# An antibody Fv against a fungal RNase III domain-containing protein

The surface this antibody covers lies mostly near the start of the target sequence, where short helices and their connecting loops present charged side chains and exposed backbone. A smaller patch near the end of the sequence completes the site. The target is an RNase III domain-containing protein from Talaromyces stipitatus, and the sequence used may be just one domain of it.

Target sequence: MDCNSVEGIIGYTFNDRELLAKALHQTQNKRLALLGDKVVALVLIDSWYQTGTSCSAGSSLLQHSASNEAMAHQEDKTHLKDTVCLNSHQAQSIHGLATNFEAVVGAVWIDCGKDLQTLEKVIRQLYTY

Starting heavy and light variable domains: VH: QVQLKQSDAELVKPGASVKISCKASGYTFTNPAIHWVKQKPEQGLDWIGYIDLDNGRTKYNEKFKDKVTLTADKSSSTASMHLNSLTSEDSAVYFCKRYGGLNDYWGQGTTLTVSS VL: DILMTQSHKFMSTSVGDRVSITCKASQDVSSYVAWYQQKPGRSPKVLIYSASSRLTGVPDRFTGSGSGTDFTLTISNVQSEDLTDYFCQQNLKQPETFGVGTKLELK

Co-folded model of the target and the binder:
């Protein structure tokens, strides 16, 4: 997958194109993927906090996101725009993406200057195709 | 359906300035950046730069930095490219394009003719 | 800037033939190459992304190959509508850069 296609899928244009290329390089992307995994969790919990629902609801969201991540990864590795519709912070998770896409999320976090609104838009775009 | 509609062809004199517009429409999940590309006959394509319709971020190819200014009007989903101090070397077809999913979406092109 | 070189401006072919269009990058671009088709008076259309991945709706007679610096677009069983312009693009580094194109013509 090339840089232009990734930017088209995630709806974000990198200031540092080489950071995106590093995220797509399988032998060099593991640290970005680790960061991205935690950024996804942060976005999910930040959204949950604003709902005012119980801590058990928040914990269940993270738990279900891990399960859905495994299933979604097995089903769709070719087209991100075929991802199921996301209409609730609690119902969907970006964890269903392949490791390369977690690395891409980590790269967006760095490139955008750690802006949660940007990451929320990126994650929402992946799930509304 | 994603559509990019560009302004009409322009015939201008050397030394003048021109503004070429690109209006985005259609409902799809696309990148908000509008890229601009110059095509001269039989000389291929040059990437000019982009402007993000949502936040106004720009990036320019160094080759065009002093020639081109990109602006955006978020309320009308319109990007504009301003070219200054026109010479015959600026005569070309100018395209806007936008990435969405695995595809890209191109405007129809705007022909600029700089003639004395 | 990364120079993308297409060594042939023109190639002659016949309907039904197999033709290969080449593109060489001045430095390693991994697989970050796209191939475009452009018909006269029309805007470009992407056929191949990531060197070898065919966009949905593109006929399977179009095949991309290569990595690093050497890339090839192969058209098997050429059709009359394929007799137009093709160019490569690298999108690893900005500015993204394009080959000048190869025009397929009828023999």

All structures and effects on binding described here come from computation, with none measured in the laboratory. Numbering is sequential along each chain, without an antibody numbering scheme. Antibody residues are marked heavy or light, and the rest belong to the target. Each variant is built from and compared with the parent, the best design up to that point.

## The heavy chain and the target loop around T13

We begin with heavy A33G, in the first of the heavy chain's complementarity-determining loops, CDR-H1. The alanine only grazes target T13. The modelled interaction gets much weaker, and the variant has no reliable placement on the target. So faint a contact hardly explains this, though glycine may loosen a loop that needs to hold its shape.

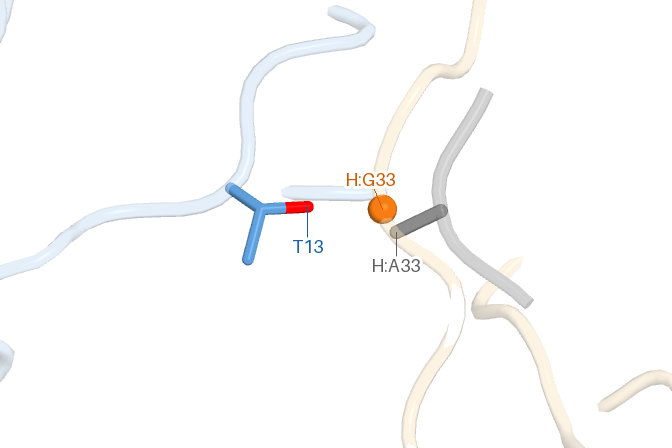
Heavy A33G beside target T13, with the old side chain in gray, the new one in orange and target residues in blue. Throughout, dashed lines are the polar contacts of just the one model drawn; some don't hold up in repeat predictions, and the text doesn't count them.

Heavy N31L changes a residue in the same loop. The asparagine hydrogen bonds to T13 and to the backbone of E7 and Y12, while lying against E7 and G11. This replacement is predicted to impair binding severely, leaving no dependable bound structure. Leucine is similar in size, but its side chain cannot form hydrogen bonds, so the target's polar groups probably lose their partner.

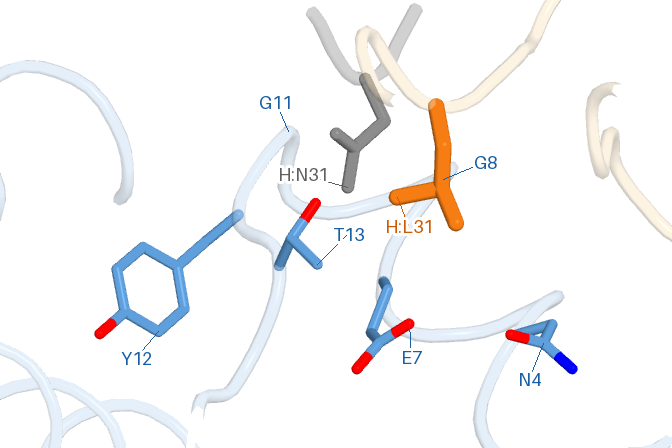
Heavy N31L with target E7, G11, Y12, T13 and their neighbours.

Heavy F29H/Y50L/L102F alters all three heavy loops. In the parent, heavy F29 rests against Q125, heavy Y50 against T13 and heavy L102 against H79. The modelled interaction becomes far weaker, and the arrangement of the complex is uncertain. With three side chains changed and no trustworthy contacts to inspect, we cannot assign the loss to any one.

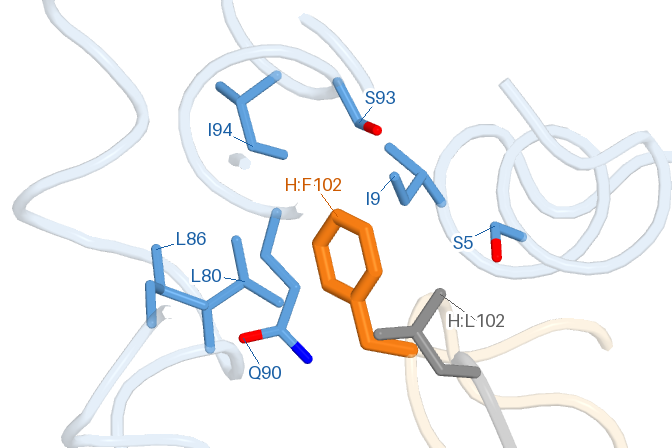
Heavy L102F with target residues including S5, I9, L86 and I94.

Heavy N31S comes paired with light A34E. The asparagine bonds to E7, Y12 and T13 as before, while the alanine, in CDR-L1, just brushes D2. Together they are predicted to impair binding greatly, and no convincing complex emerges. Serine may be too short to span the asparagine's partners, and glutamate may be repelled by the acidic D2. Either could suffice.

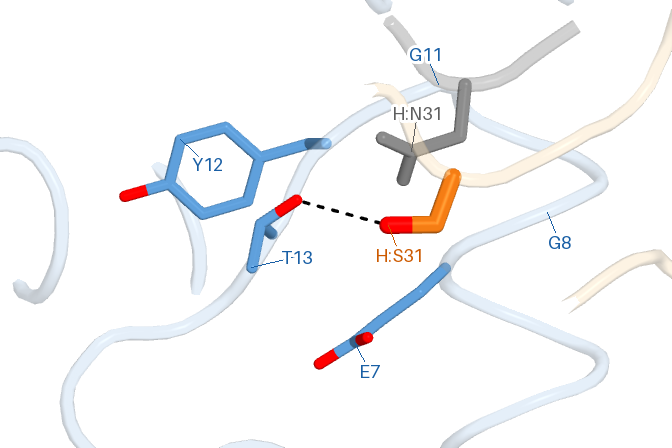
Heavy N31S with target E7, G8, G11, Y12 and T13.

In CDR-H2, heavy R57Y replaces an arginine that hydrogen bonds to the backbone of T13. The modelled interaction weakens sharply, with no well-defined binding position. The large, rigid tyrosine ring may fit poorly where a flexible side chain lay, although there is no reliable structure to confirm this.

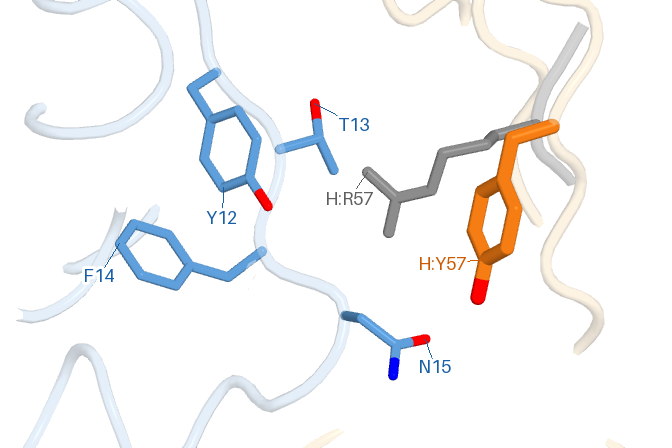
Heavy R57Y, laid onto the parent's pose, with target Y12, T13, F14 and N15.

Heavy N31R returns to the asparagine bonded to E7, Y12 and T13, substituting a long, positive side chain. Binding is predicted to be heavily impaired, and the antibody again lacks a credible placement. Arginine can donate hydrogen bonds, so that ability alone seems insufficient. Taken with leucine, and less firmly with serine, the result suggests that this site needs the reach and geometry of a short amide.

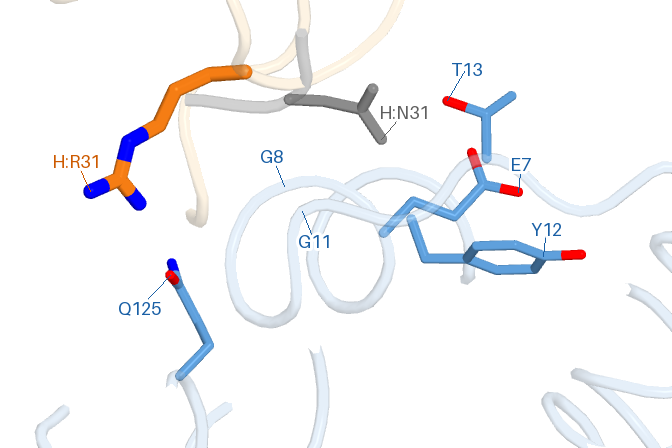
Heavy N31R with target residues including E7, Y12, T13 and Q125.

## Light 32 and the patch around A21 and L24

Light Y32F removes the hydroxyl from a CDR-L1 tyrosine that lies against D2 and L24. The modelled interaction gets stronger. Phenylalanine keeps both contacts and adds C3 and A21, suggesting that the ring settles more fully onto this largely nonpolar patch without the hydroxyl. This variant becomes the parent.

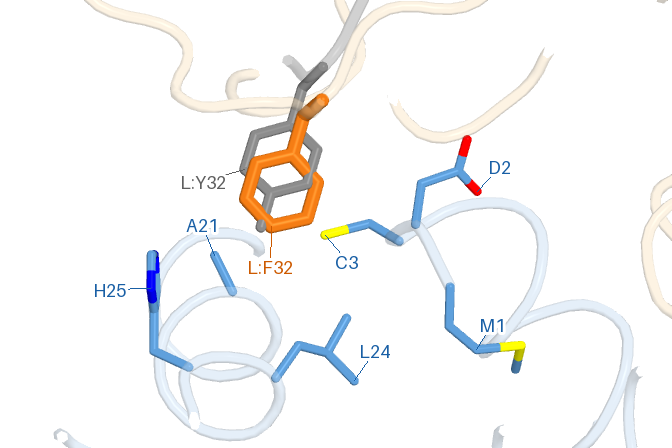
Light Y32F with target D2, C3, A21, L24 and nearby residues.

Light F32W enlarges the ring that now meets D2, C3, A21 and L24. The change is predicted to impair binding. Tryptophan retains all of those partners and also reaches M1, so the contacts alone do not explain the loss. Its bulk may force a less comfortable fit, a reminder that touching more residues need not help.

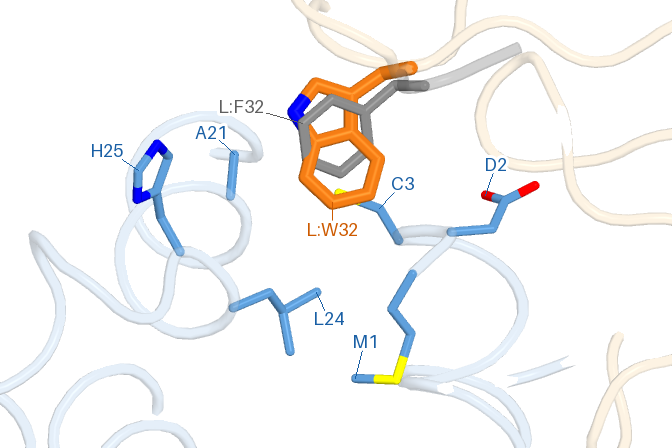
Light F32W with target M1, D2, C3, A21, L24 and H25.

The next variant combines heavy F29W with light F32L/K93R. In the parent, the backbone of heavy F29 hydrogen bonds to Q125, light F32 covers its patch, and light K93 in CDR-L3 forms a salt bridge with E18. The modelled interaction is much weaker. The tryptophan keeps the backbone bond and meets Y129, and the arginine preserves the salt bridge, but the leucine touches only D2. Lost contact with C3, A21 and L24 is the likeliest cause, though it is not tested separately.

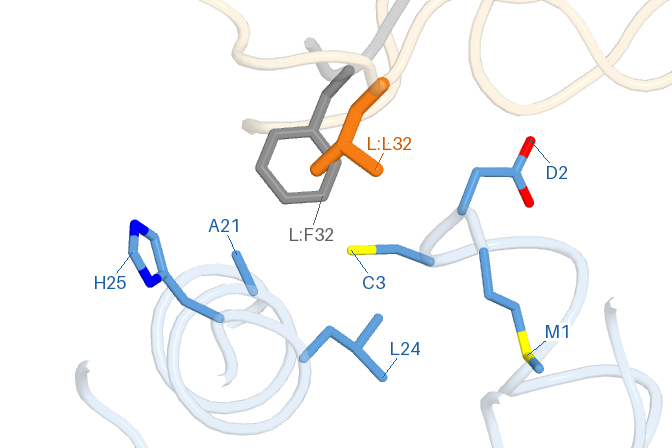
Light F32L with target D2, C3, A21, L24 and nearby residues.

## Around target D2, N4 and R17

Light A34Q/Q94D/E96I changes one position in CDR-L1 and two in CDR-L3. Light A34 has no consistent target contact in this parent, light Q94 skims R17, and light E96 forms a salt bridge with R17. The combination is predicted to improve binding and becomes the new parent.

Light Q34 now lies against D2 and hydrogen bonds to D2 and S5. Light D94 takes over the salt bridge, while light I96 rests against R17, whose side chain offers a hydrocarbon stretch as well as a charge. Light Q89 and N91 gain hydrogen bonds to N4, although light N91 loses its backbone bond to R17. The richer polar network and the relocated charge pair are both plausible contributors, and no single replacement can take the credit.

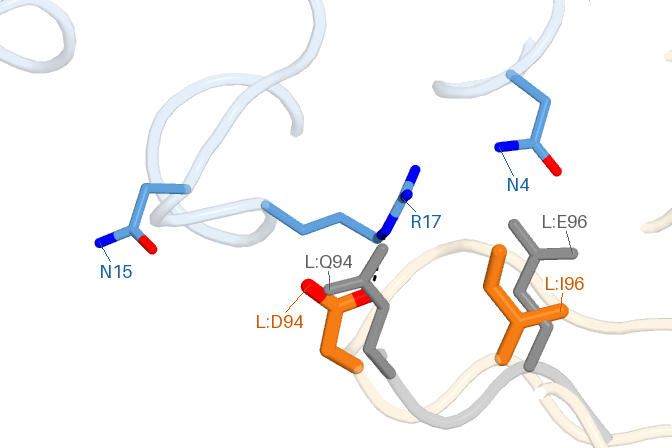
Light E96I and Q94D with target N4, N15 and R17.

Heavy Y50V/Y99L exchanges two tyrosines for smaller aliphatic residues. Heavy Y50 touches T13, and heavy Y99, in CDR-H3, both lies against N4 and hydrogen bonds to it. The modelled interaction strengthens, and both replacements are carried forward.

Valine still contacts T13 and leucine still contacts N4, though without the hydrogen bond. Heavy R57 gains a bond to N15, and heavy K59 switches from the backbone of N15 to that of F14, coming close to the similarly charged R17. Light Q89 and N91 lose their bonds to the N4 side chain. Removing bulk may let the heavy chain seat better against the target loop, but the two effects cannot be separated.

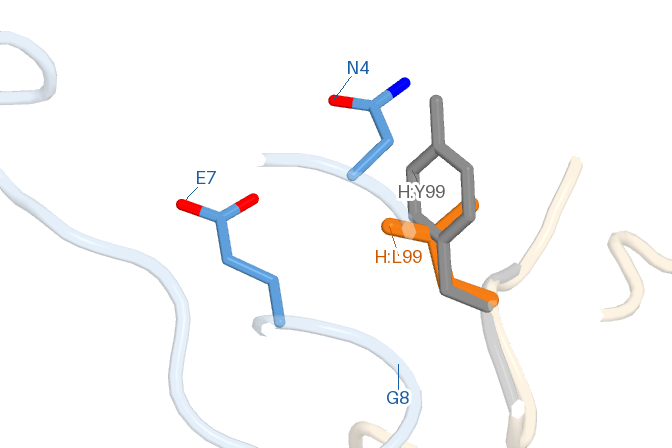
Heavy Y99L with target N4, E7 and G8, the previous binder laid onto the new pose.

Heavy L99P is then joined with light Q34A/N91H. Heavy L99 contacts N4 and light Q34 bonds to D2. Light N91 hydrogen bonds to D2 and the backbone of C3 and N4, and in this parent its own backbone again bonds to R17. The variant is predicted to impair binding drastically and yields no trustworthy complex. Alanine removes an amide, histidine reshapes a well-connected position and proline constrains the loop, so any of them might disrupt this region.

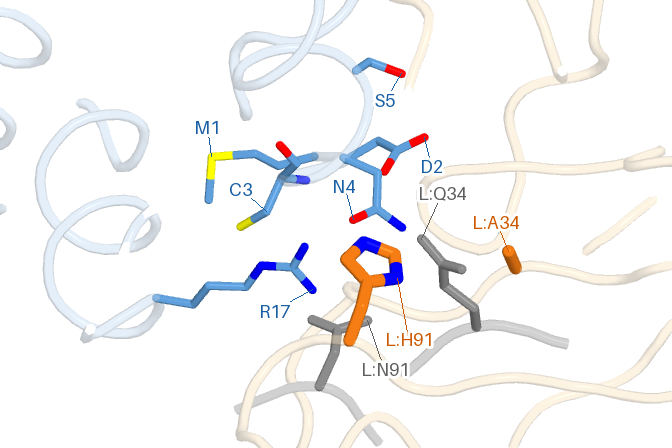
Light N91H and Q34A with target residues including D2, C3, N4 and R17.

## Around the rim of the interface

Light F32H puts a smaller, polar ring in place of the phenylalanine on D2, C3, A21 and L24. The modelled interaction is about as strong as before, and the parent stays. Histidine contacts D2 and L24 and hydrogen bonds to the backbone of C3, while light L92 picks up A21. These new interactions may offset the reduced nonpolar contact.

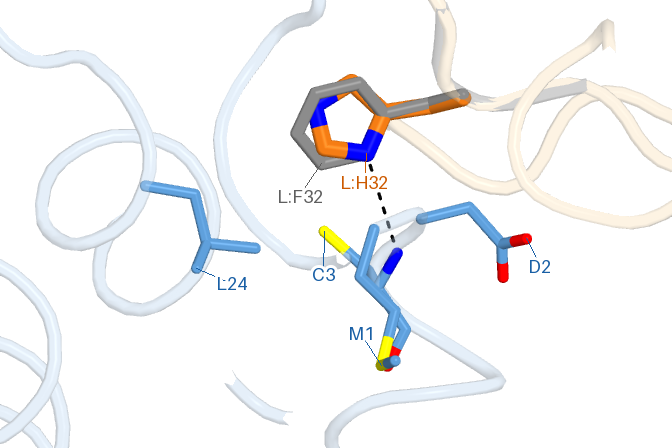
Light F32H with target M1, D2, C3 and L24, the parent laid onto the variant's pose.

Heavy R57H replaces the arginine that now bonds to the backbone of T13 and also touches and bonds to N15. Predicted binding is essentially unchanged, so arginine is retained. Histidine makes no lasting target contact, which suggests that the arginine's bonds are dispensable here. The earlier loss with tyrosine may therefore reflect poor accommodation of its ring, although that variant had a different parent.

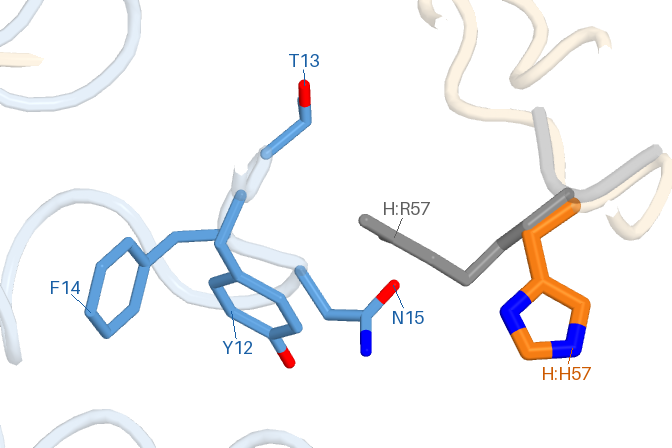
Heavy R57H with target Y12, T13, F14 and N15.

Heavy L99R, further into the interface, introduces a charge where leucine lies against N4. The modelled interaction gets far weaker. The antibody shifts, and the arginine makes only glancing contact with S5. Hydrogen bonds disappear from heavy F29 to Q125, heavy R57 to N15 and light N91 to D2. A long, charged side chain probably cannot be accommodated here without disturbing both chains.

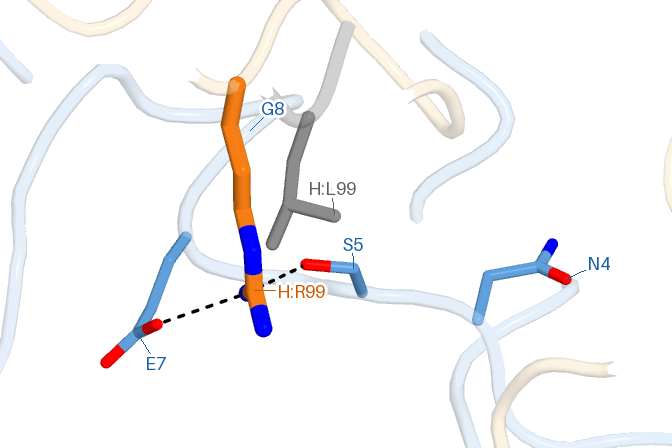
Heavy L99R with target N4, S5, E7 and G8.

Heavy F29Y with light I96L makes two conservative replacements. The phenylalanine touches Y129 and bonds through its backbone to Q125, while the isoleucine rests on R17. Predicted binding holds about level, and neither is adopted. The tyrosine keeps the backbone bond but loses Y129, the leucine still meets R17, and light Q89 regains a bond to N4. Both positions seem to tolerate close relatives, though opposing effects could cancel.

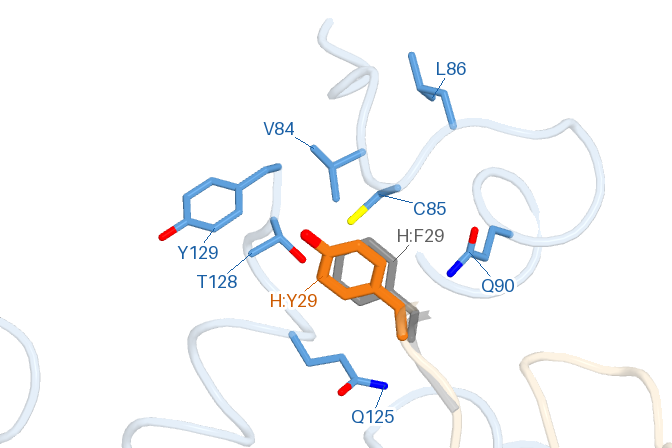
Heavy F29Y with target residues including Q125, T128 and Y129.

Heavy P32I is combined with light S50Y. The proline, in CDR-H1, lightly contacts G11 and K121. The serine, in CDR-L2, sits against M1 and hydrogen bonds with D2, using the backbone on each side. The pair is predicted to impair binding severely, leaving the bound arrangement unresolved. Losing proline may reshape the loop bearing heavy N31, or tyrosine may crowd M1 and D2.

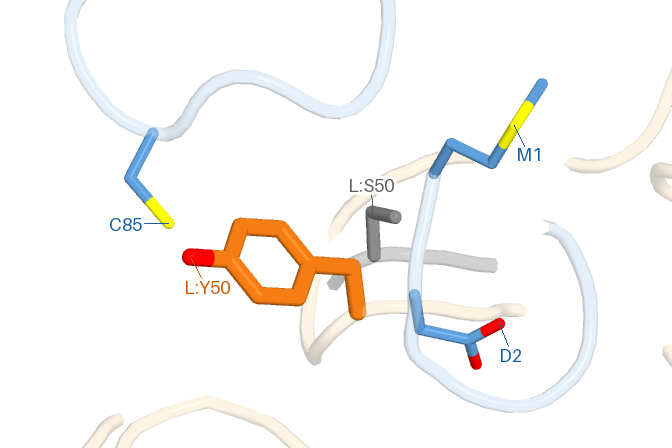
Light S50Y with target M1, D2 and C85.

## What the target asks of a binder

The best design carries heavy Y50V/Y99L and light Y32F/A34Q/Q94D/E96I. Its modelled interaction is far stronger than that of the starting antibody, and its interface is predicted with confidence.

Final sequences: VH: QVQLKQSDAELVKPGASVKISCKASGYTFTNPAIHWVKQKPEQGLDWIGVIDLDNGRTKYNEKFKDKVTLTADKSSSTASMHLNSLTSEDSAVYFCKRLGGLNDYWGQGTTLTVSS VL: DILMTQSHKFMSTSVGDRVSITCKASQDVSSFVQWYQQKPGRSPKVLIYSASSRLTGVPDRFTGSGSGTDFTLTISNVQSEDLTDYFCQQNLKDPITFGVGTKLELK

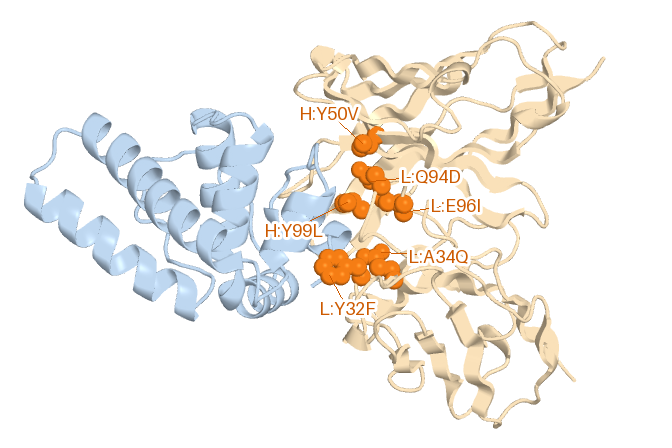
The final complex, with the target in pale blue, the binder in pale orange and side chains that differ from the start as orange spheres.

The predictions favor short amides facing the target's exposed polar groups. The clearest case is heavy N31, which bonds to T13 and the backbone of E7 and Y12. Light Q34 and N91 play a similar part around D2, C3 and N4, although they are only changed in combination.

On the A21 and L24 patch, they favor a modest ring at light 32, with phenylalanine and histidine about equal and tyrosine and tryptophan less suitable. Aliphatic heavy V50 and L99, as a pair, suit T13 and N4. Target R17 is well served by an acid at light 94 with a branched nonpolar residue at light 96, judged alongside light Q34. Heavy D54 keeps its salt bridge to K121, but its importance is untested.

The predictions argue against leucine or arginine at heavy 31, glycine at heavy 33, tyrosine at heavy 57 and arginine at heavy 99. With less certainty, they also discourage an acid at light 34, leucine at light 32, and replacing heavy P32 and light S50 with bulkier residues.